# Reading a nanobody interface on a MarR family regulator

The surface our binder covers is mostly helical, edged by a little loop and strand, and belongs to a MarR family transcriptional regulator from Streptomyces. The binder is a nanobody. Every structure and outcome here is a computed prediction, and none comes from an assay.

Target: MITPTKGIAPDRCLLAVGAQVLLQLDEPRSVSQTWARLKTWRAGHGHSSPVSFGWFVLALDVLYSMGAIELDQDILVARSMHAAPLER

Starting nanobody: EVQLVESGGGLVQPGGSLRLSCAASGRTFGIFAMGWFRQAPGQEREFVALITLRLGLKDYSDSAKGRFTISRDNAKNTVYLQMNSLKPEDTGVYFCAAQDRASVDFDYWGQGTQVTVSS

Structure prediction before any mutation:
């Protein structure tokens, strides 16, 4: 389980960032397109706390480990978590 | 519980190259990312580079882009920082760091390896 670090706003929590990333993947998108959309989305939804690109890529790794996304040749695709790999 | 050991630091002339290594041992199963930070005398520790361990995604500081490359050896829980075109401002202690999946920050830190770039 990933938990927020003390002093980090809830919307900057790695799990929270991951959920926001999934909102950007209504269709397959490149890593860079997804990042650009996330930044715009956060600005438009009152999230004043900055999220670094490093946090974004960490969030992607978490989502992948949960079976929530796949990355194929720079294209991120959201996946159903009920079909997550059983052997991972 | 995770131990990080850096190596590869040293004295190098401007324009030169160094390759830093960081070997992780112990309970490494839960490590999500590894990276490098550096600290010059009298300065705060600053981010240099990271690599995520499942997807292999990378991020670099502005000062590292184009000159430094982070990579990993999947079989050995080891990450490398190839530093090219070194400048005197790159001088400092370079720390390896690792992020556990139970935390959103880098929880494990090595002892650091000195990099000195002097003409």
């Amino acid at each position: 389980m990933i938990t927020p670090t003390k002093g980090i706003a809830p919307d900057r929590c790695l799990l929270a960032v991951g959920a926001q990333v999934l909102l950007q993947l209504d269709e397959p998108r490149s890593v860079s397109q997804t990042w650009a959309r996330l930044k715009t989305w956060r600005a438009g939804h009152g999230h004043s706390s900055p999220v670094s690109f490093g946090w974004f890529v960490l969030a992607l790794d978490v989502l992948y480990s949960m079976g929530a996304i796949e990355l194929d040749q720079d294209i991120l695709v959201a996946r159903s978590m009920h079909a997550a790999p059983l052997e991972r | 519980e995770v131990q990080l050991v850096e190596s590869g630091g040293g004295l190098v002339q401007p324009g030169g190259s160094l390759r830093l290594s960081c070997a992780a041992s112990g309970r490494t199963f839960g490590i999500f990312a590894m990276g490098w930070f550096r600290q010059a005398p009298g300065q705060e520790r600053e981010f240099v580079a990271l690599i995520t361990l499942r997807l292999g995604l990378k991020d670099y500081s502005d000062s590292a882009k184009g000159r430094f490359t982070i990579s990993r050896d999947n079989a050995k829980n080891t990450v490398y920082l190839q530093m090219n075109s070194l400048k005197p401002e790159d001088t400092g202690v370079y720390f390896c760091a690792a992020q556990d999946r139970a935390s959103v920050d880098f929880d494990y830190w090595g002892q650091g390896t000195q990099v000195t770039v002097s003409s």

Numbering runs sequentially along each chain, with no antibody scheme. On the target, the surface takes in A9, R12 through L15, a helical stretch from F53 to S65, and strand residues I69 and L71. Mutations are always in the binder, and each variant is built on the best design so far and compared with it.

## D105Q

The starting design cannot be placed reliably on the target, so D105 in CDR3 has no known partner. D105Q removes its negative charge. Is the nanobody expected to be a worse binder afterward?

Prediction: Yes, it binds worse.

The placement stays uncertain. The charge may be useful, but no contact shows it. We keep the starting design.

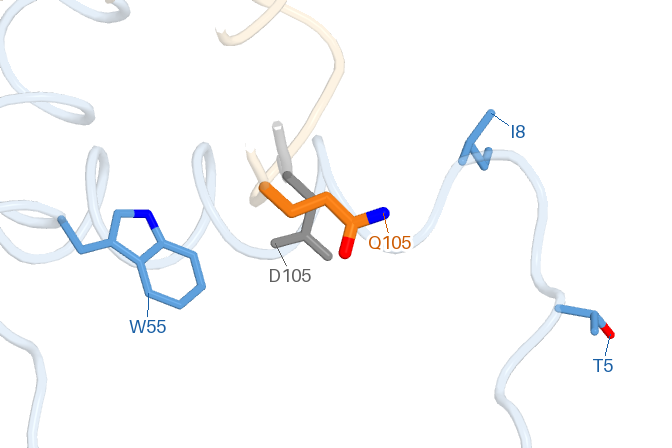
D105Q near target T5, I8 and W55, with the old side chain gray, the new one orange and target residues blue in this and the other close-ups. Here and below, any dashes link polar atoms that lie close in one sampled model; the description keeps to bonds found in a majority of the models.

## L55N

L55 in CDR2, also without known contacts, becomes a polar amide. True or false: L55N would favor predicted binding.

Prediction: False; it would disfavor binding.

Again no dependable pose emerges. Perhaps this position needs a hydrophobic side chain. Leucine stays.

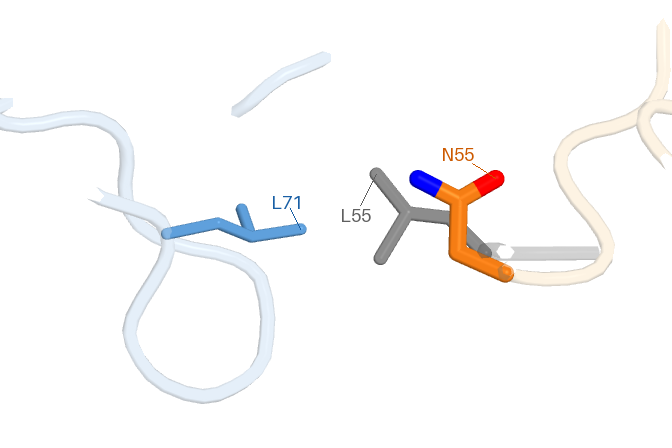
L55N near target L71, with the old binder laid onto the new pose.

## L55V

Valine keeps the same unplaced CDR2 position hydrophobic but shortens it. Does L55V strengthen the modelled hold on the target?

Prediction: No, binding gets weaker.

The binder remains unsettled. Hydrophobicity alone seems insufficient, so leucine's reach or shape may matter, and we retain it.

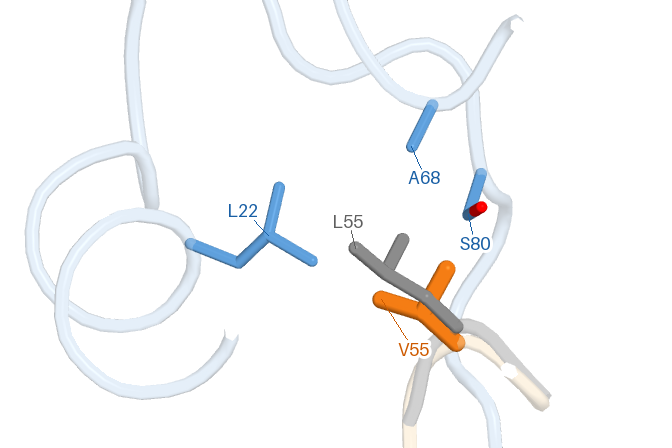
L55V near target L22, A68 and S80, with the old binder laid onto the new pose.

## L55T

Threonine offers valine's shape with a hydroxyl. Does L55T make this a weaker predicted binder?

Prediction: Yes, weaker.

There are still no trustworthy contacts. Asparagine, valine and threonine all have less nonpolar bulk than leucine, which may be their shared problem. We leave L55 alone.

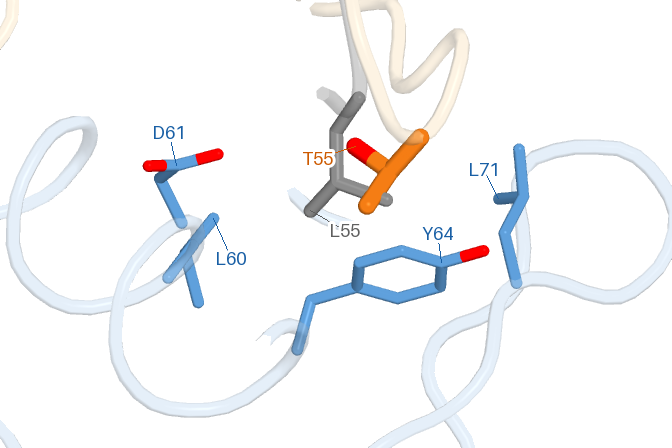
L55T near target L60, D61, Y64 and L71.

## L57Y

CDR2 residue L57, whose partners are likewise unknown, gains an aromatic ring and a hydroxyl. How is L57Y expected to fare?

Prediction: It fares worse.

With the pose still unresolved, contacts cannot tell us why. The starting design stands.

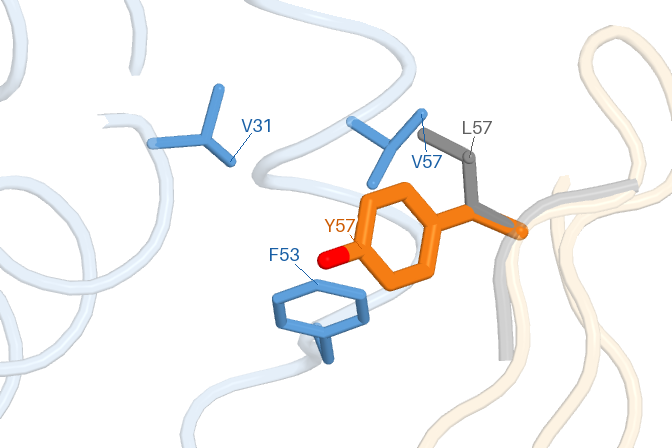
L57Y near target V31, F53 and V57, with the old binder laid onto the new pose.

## K58W

K58 in CDR2 is flexible and positively charged, with no assignable contact. Tryptophan is broad, rigid and neutral. Does K58W compromise modelled recognition of the target?

Prediction: No, recognition improves.

The binder now settles into a credible pose, although its W58 only grazes target F53. So small a contact hardly explains the gain; the ring may steady CDR2, or losing the charge may help. We carry K58W forward.

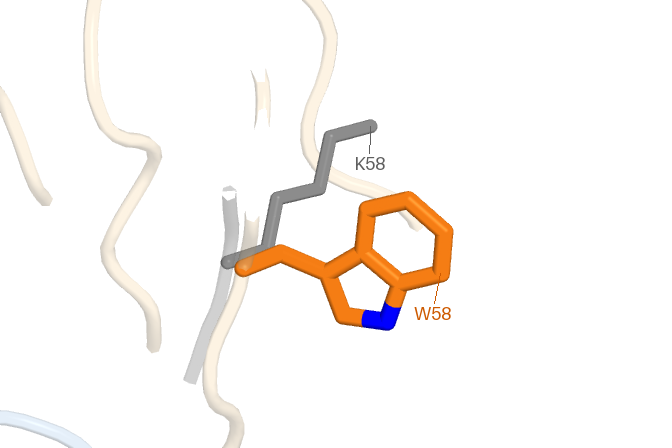
K58W, with no target residue close enough to be drawn.

## L53S

Binder L53 in CDR2 just brushes target D61. After L53S makes it small and polar, is this expected to be a worse binder?

Prediction: Yes, it binds far worse.

The pose is no longer reliable. Leucine contributes little direct contact, so it may instead support the shape of the loop. We keep it.

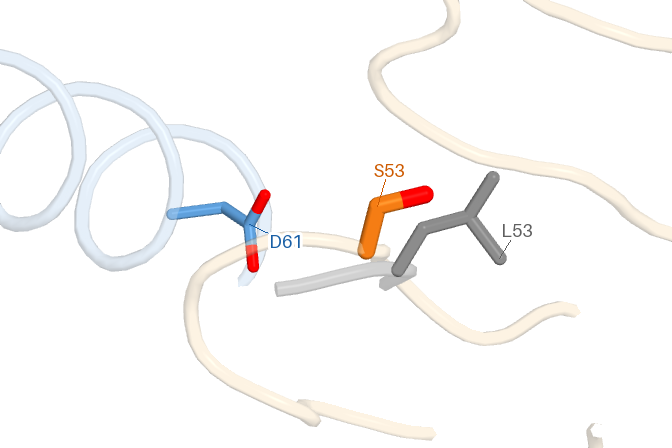
L53S near target D61, with the variant laid onto the earlier design's pose.

## Q99N

Q99 in CDR3 rests against target L58, and asparagine is one methylene shorter. True or false: Q99N would favor predicted binding.

Prediction: True.

N99 has no consistent target contact, but binder D105 gains a salt bridge to target R12. The shorter amide plausibly lets CDR3 sit where those charges can pair. Q99N joins the design.

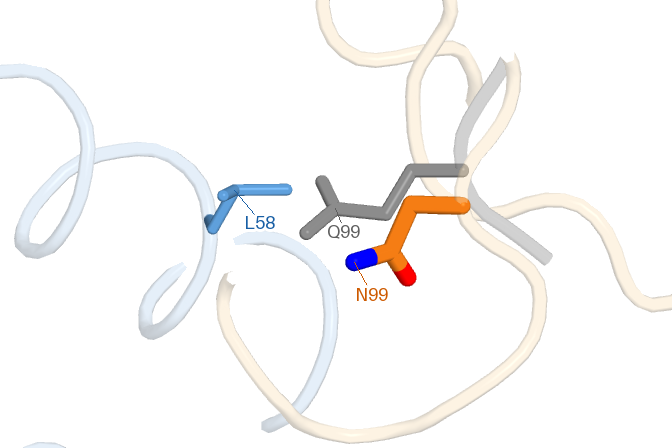
Q99N near target L58.

## L50R + D105E

Binder L50 in CDR2 lightly touches target G54 and V57, while binder D105 pairs with target R12. We give the first a positive charge and lengthen the second. Does L50R + D105E strengthen the modelled hold?

Prediction: No, binding gets much weaker.

The binder loses its defined placement. Arginine may be hard to accommodate beside a nonpolar patch, or glutamate may misalign the salt bridge. We cannot separate the two, and neither is kept.

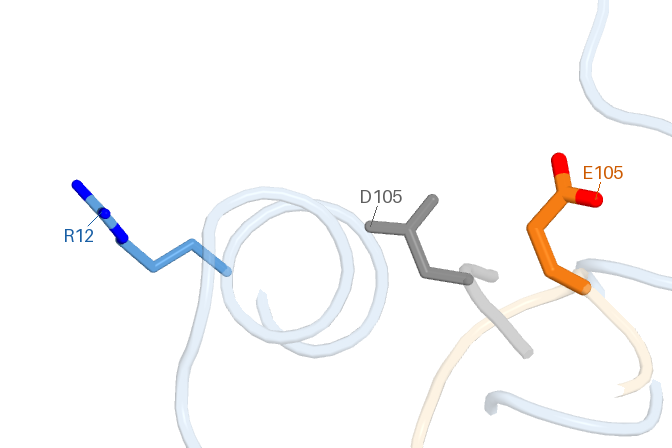
D105E near target R12.

## S103Y

S103 in CDR3 makes only glancing contact with target R12 and L14. Does the much larger side chain of S103Y make this a weaker predicted binder?

Prediction: No, a stronger one.

Y103 lies against target I8 and R12, probably because a ring can cover surface that serine cannot reach. Elsewhere, binder F32 meets target L14, binder L57 meets target L71, and binder R54 hydrogen bonds to the backbone of target D61. We adopt S103Y.

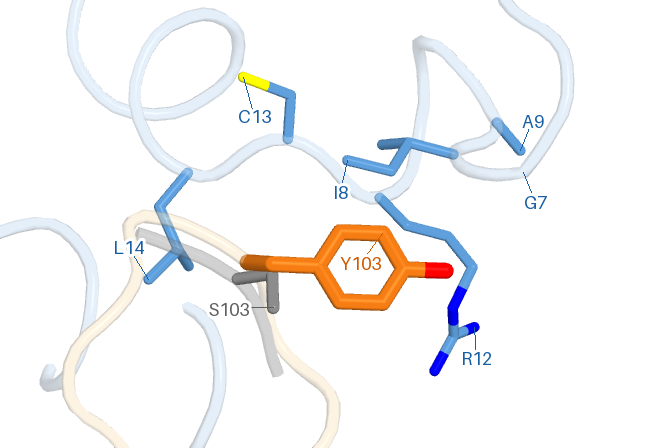
S103Y near target G7, I8, A9, R12, C13 and L14.

## W58T

Binder W58 now skims target F53 and V57. Threonine is far smaller and also uncharged. How is W58T expected to fare?

Prediction: It fares worse.

T58 still grazes target F53. Binder A33 gains contact with target L58, but binder F32 loses its packing with target L14 and L58, and binder L50 with target G54. Since both lysine and threonine trail tryptophan, the ring probably helps position its neighbors, and neutrality alone is not enough. W58 stays.

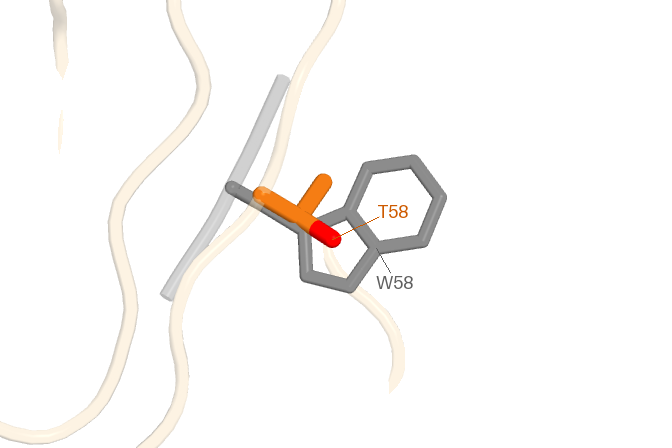
W58T, with no target residue close enough to be drawn.

## R101G + A102L

In CDR3, R101 brushes target L14, and A102 forms a backbone-to-backbone hydrogen bond with that same residue. One loses its side chain while the other grows. Does R101G + A102L compromise modelled recognition?

Prediction: No, recognition improves.

L102 preserves the backbone bond, and G101 lies lightly against target L14 and V62. Binder N99 now reaches target L58 as binder T52 leaves it, and binder F32 shifts from target L14 and L58 toward S65. The loops appear to reseat, though this variant cannot say which mutation is responsible. Both go forward.

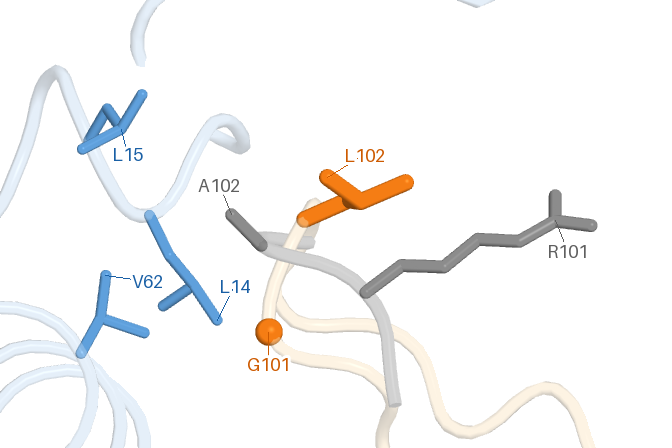
R101G + A102L near target L14, L15 and V62.

## F32N

F32 in CDR1 sits against target D61, V62 and S65. After F32N trades the ring for a small amide, is this expected to be a worse binder?

Prediction: No, it binds about the same.

N32 touches target L14, L58, D61 and V62 only lightly, while binder L102 gains packing with target L15, which may compensate. The ring seems dispensable, but with no clear gain we keep F32.

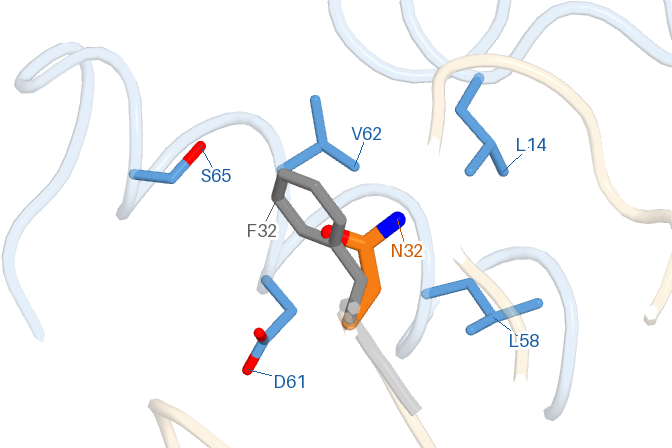
F32N near target L14, L58, D61, V62 and S65.

## G101R

Binder G101 has faint contact with target L14 and V62. We restore arginine while leaving L102 in place. True or false: G101R would favor predicted binding.

Prediction: False; it would disfavor binding.

R101 merely brushes target L14. Binder F32 and T52 revert to their earlier contacts, while binder N99 loses target L58 and binder Y103 loses target R12. This isolates a benefit from glycine, whose small size or flexibility probably lets CDR3 seat more closely. G101 stays.

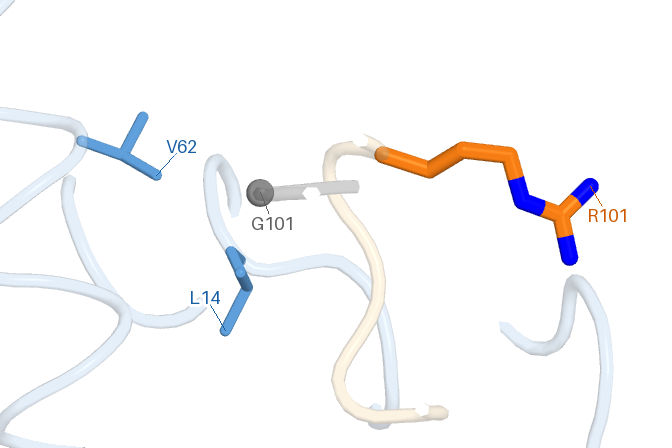
G101R near target L14 and V62.

## L57I + N99D

Binder L57 nestles against target V57 and L60, and binder N99 against target L58. The first changes its branching and the second becomes acidic. Does L57I + N99D strengthen the modelled hold?

Prediction: No, binding gets much weaker.

No reliable pose survives. A charge beside target L58 could be costly, and isoleucine could fit the helix poorly; either or both may be responsible. We discard the pair.

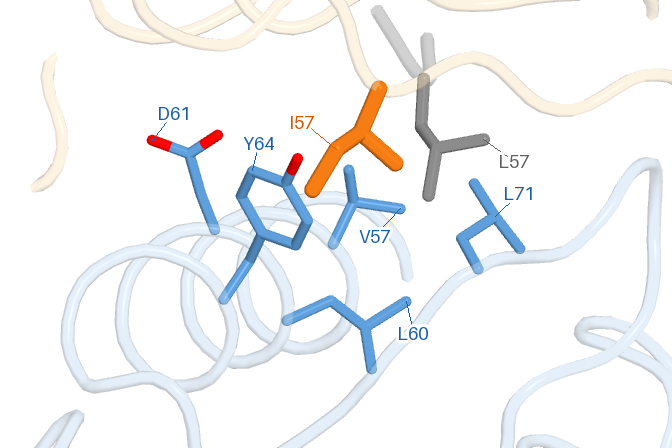
L57I near target V57, L60, D61, Y64 and L71.

## L55F + G101L

Binder L55 fits among target L60, Y64 and L71, with its backbone hydrogen bonded to target D61. Binder G101 grazes target L14 and V62. Does enlarging both, in L55F + G101L, make this a weaker predicted binder?

Prediction: Yes, much weaker.

The placement becomes uncertain again. Phenylalanine may overfill a site suited to leucine, and leucine at 101 may crowd CDR3, as arginine seems to. Their effects cannot be separated, and neither is retained.

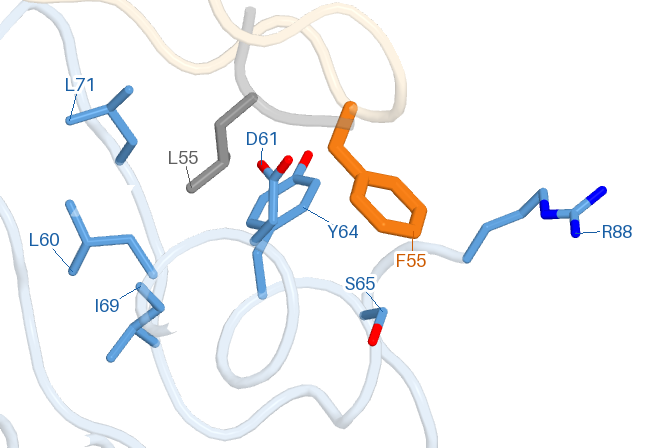
L55F near target L60, D61, Y64, S65, I69, L71 and R88.

## F32W

Binder F32, still against target D61, V62 and S65, receives a larger ring system. How is F32W expected to fare?

Prediction: It fares far worse.

W32 keeps the same partners. Binder T52 gains contact with target L58, and binder R54 loses its packing with target S65, changes too modest to explain the drop well. Because smaller asparagine is tolerated, excess bulk is a reasonable guess. F32 remains.

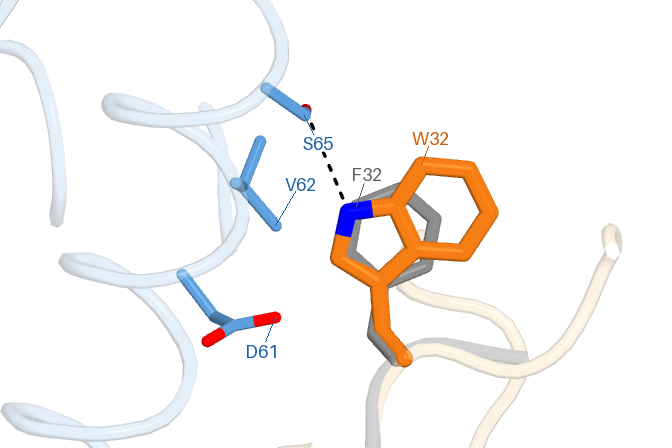
F32W near target D61, V62 and S65.

## What this target wants from a binder

The best design overall carries K58W + Q99N + R101G + A102L + S103Y. It is predicted to bind far better than the start, with a confidently modelled interface.

Final nanobody: EVQLVESGGGLVQPGGSLRLSCAASGRTFGIFAMGWFRQAPGQEREFVALITLRLGLWDYSDSAKGRFTISRDNAKNTVYLQMNSLKPEDTGVYFCAANDGLYVDFDYWGQGTQVTVSS

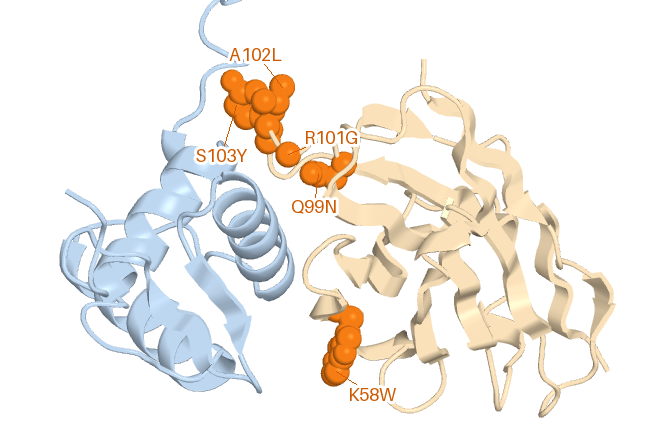
The whole final complex, with the target pale blue, the binder pale orange and side chains that differ from the start as orange spheres.

Along the target's helical stretch, the predictions favor leucines in CDR2: binder L55 against target L60, Y64 and L71, and binder L57 against target V57 and L60. Polar contacts center on target D61, which takes hydrogen bonds from binder T52 and the backbones of R54 and L55, plus a salt bridge from binder R54. Binder D59 hydrogen bonds to the backbone of target G54. T52, R54 and D59 are never varied, so their importance rests on the model alone.

Around target R12 through L14, the predictions favor a closely seated CDR3. Binder L102 and V104 form backbone hydrogen bonds with target L14 and R12 respectively, binder Y103 covers target R12 and C13, and binder D105 pairs with target R12. That calls for an aromatic ring at 103 and an acid at 105, supported by glycine at 101 and a short, neutral amide at 99.

The predictions also favor keeping binder L53 and W58, despite their slight direct contact. They disfavor smaller or polar residues at binder position 55, tyrosine at 57, arginine at 101 and tryptophan at 32, where phenylalanine or asparagine will do. L50R + D105E, L57I + N99D and L55F + G101L are best avoided as pairs, with the share of each mutation unknown.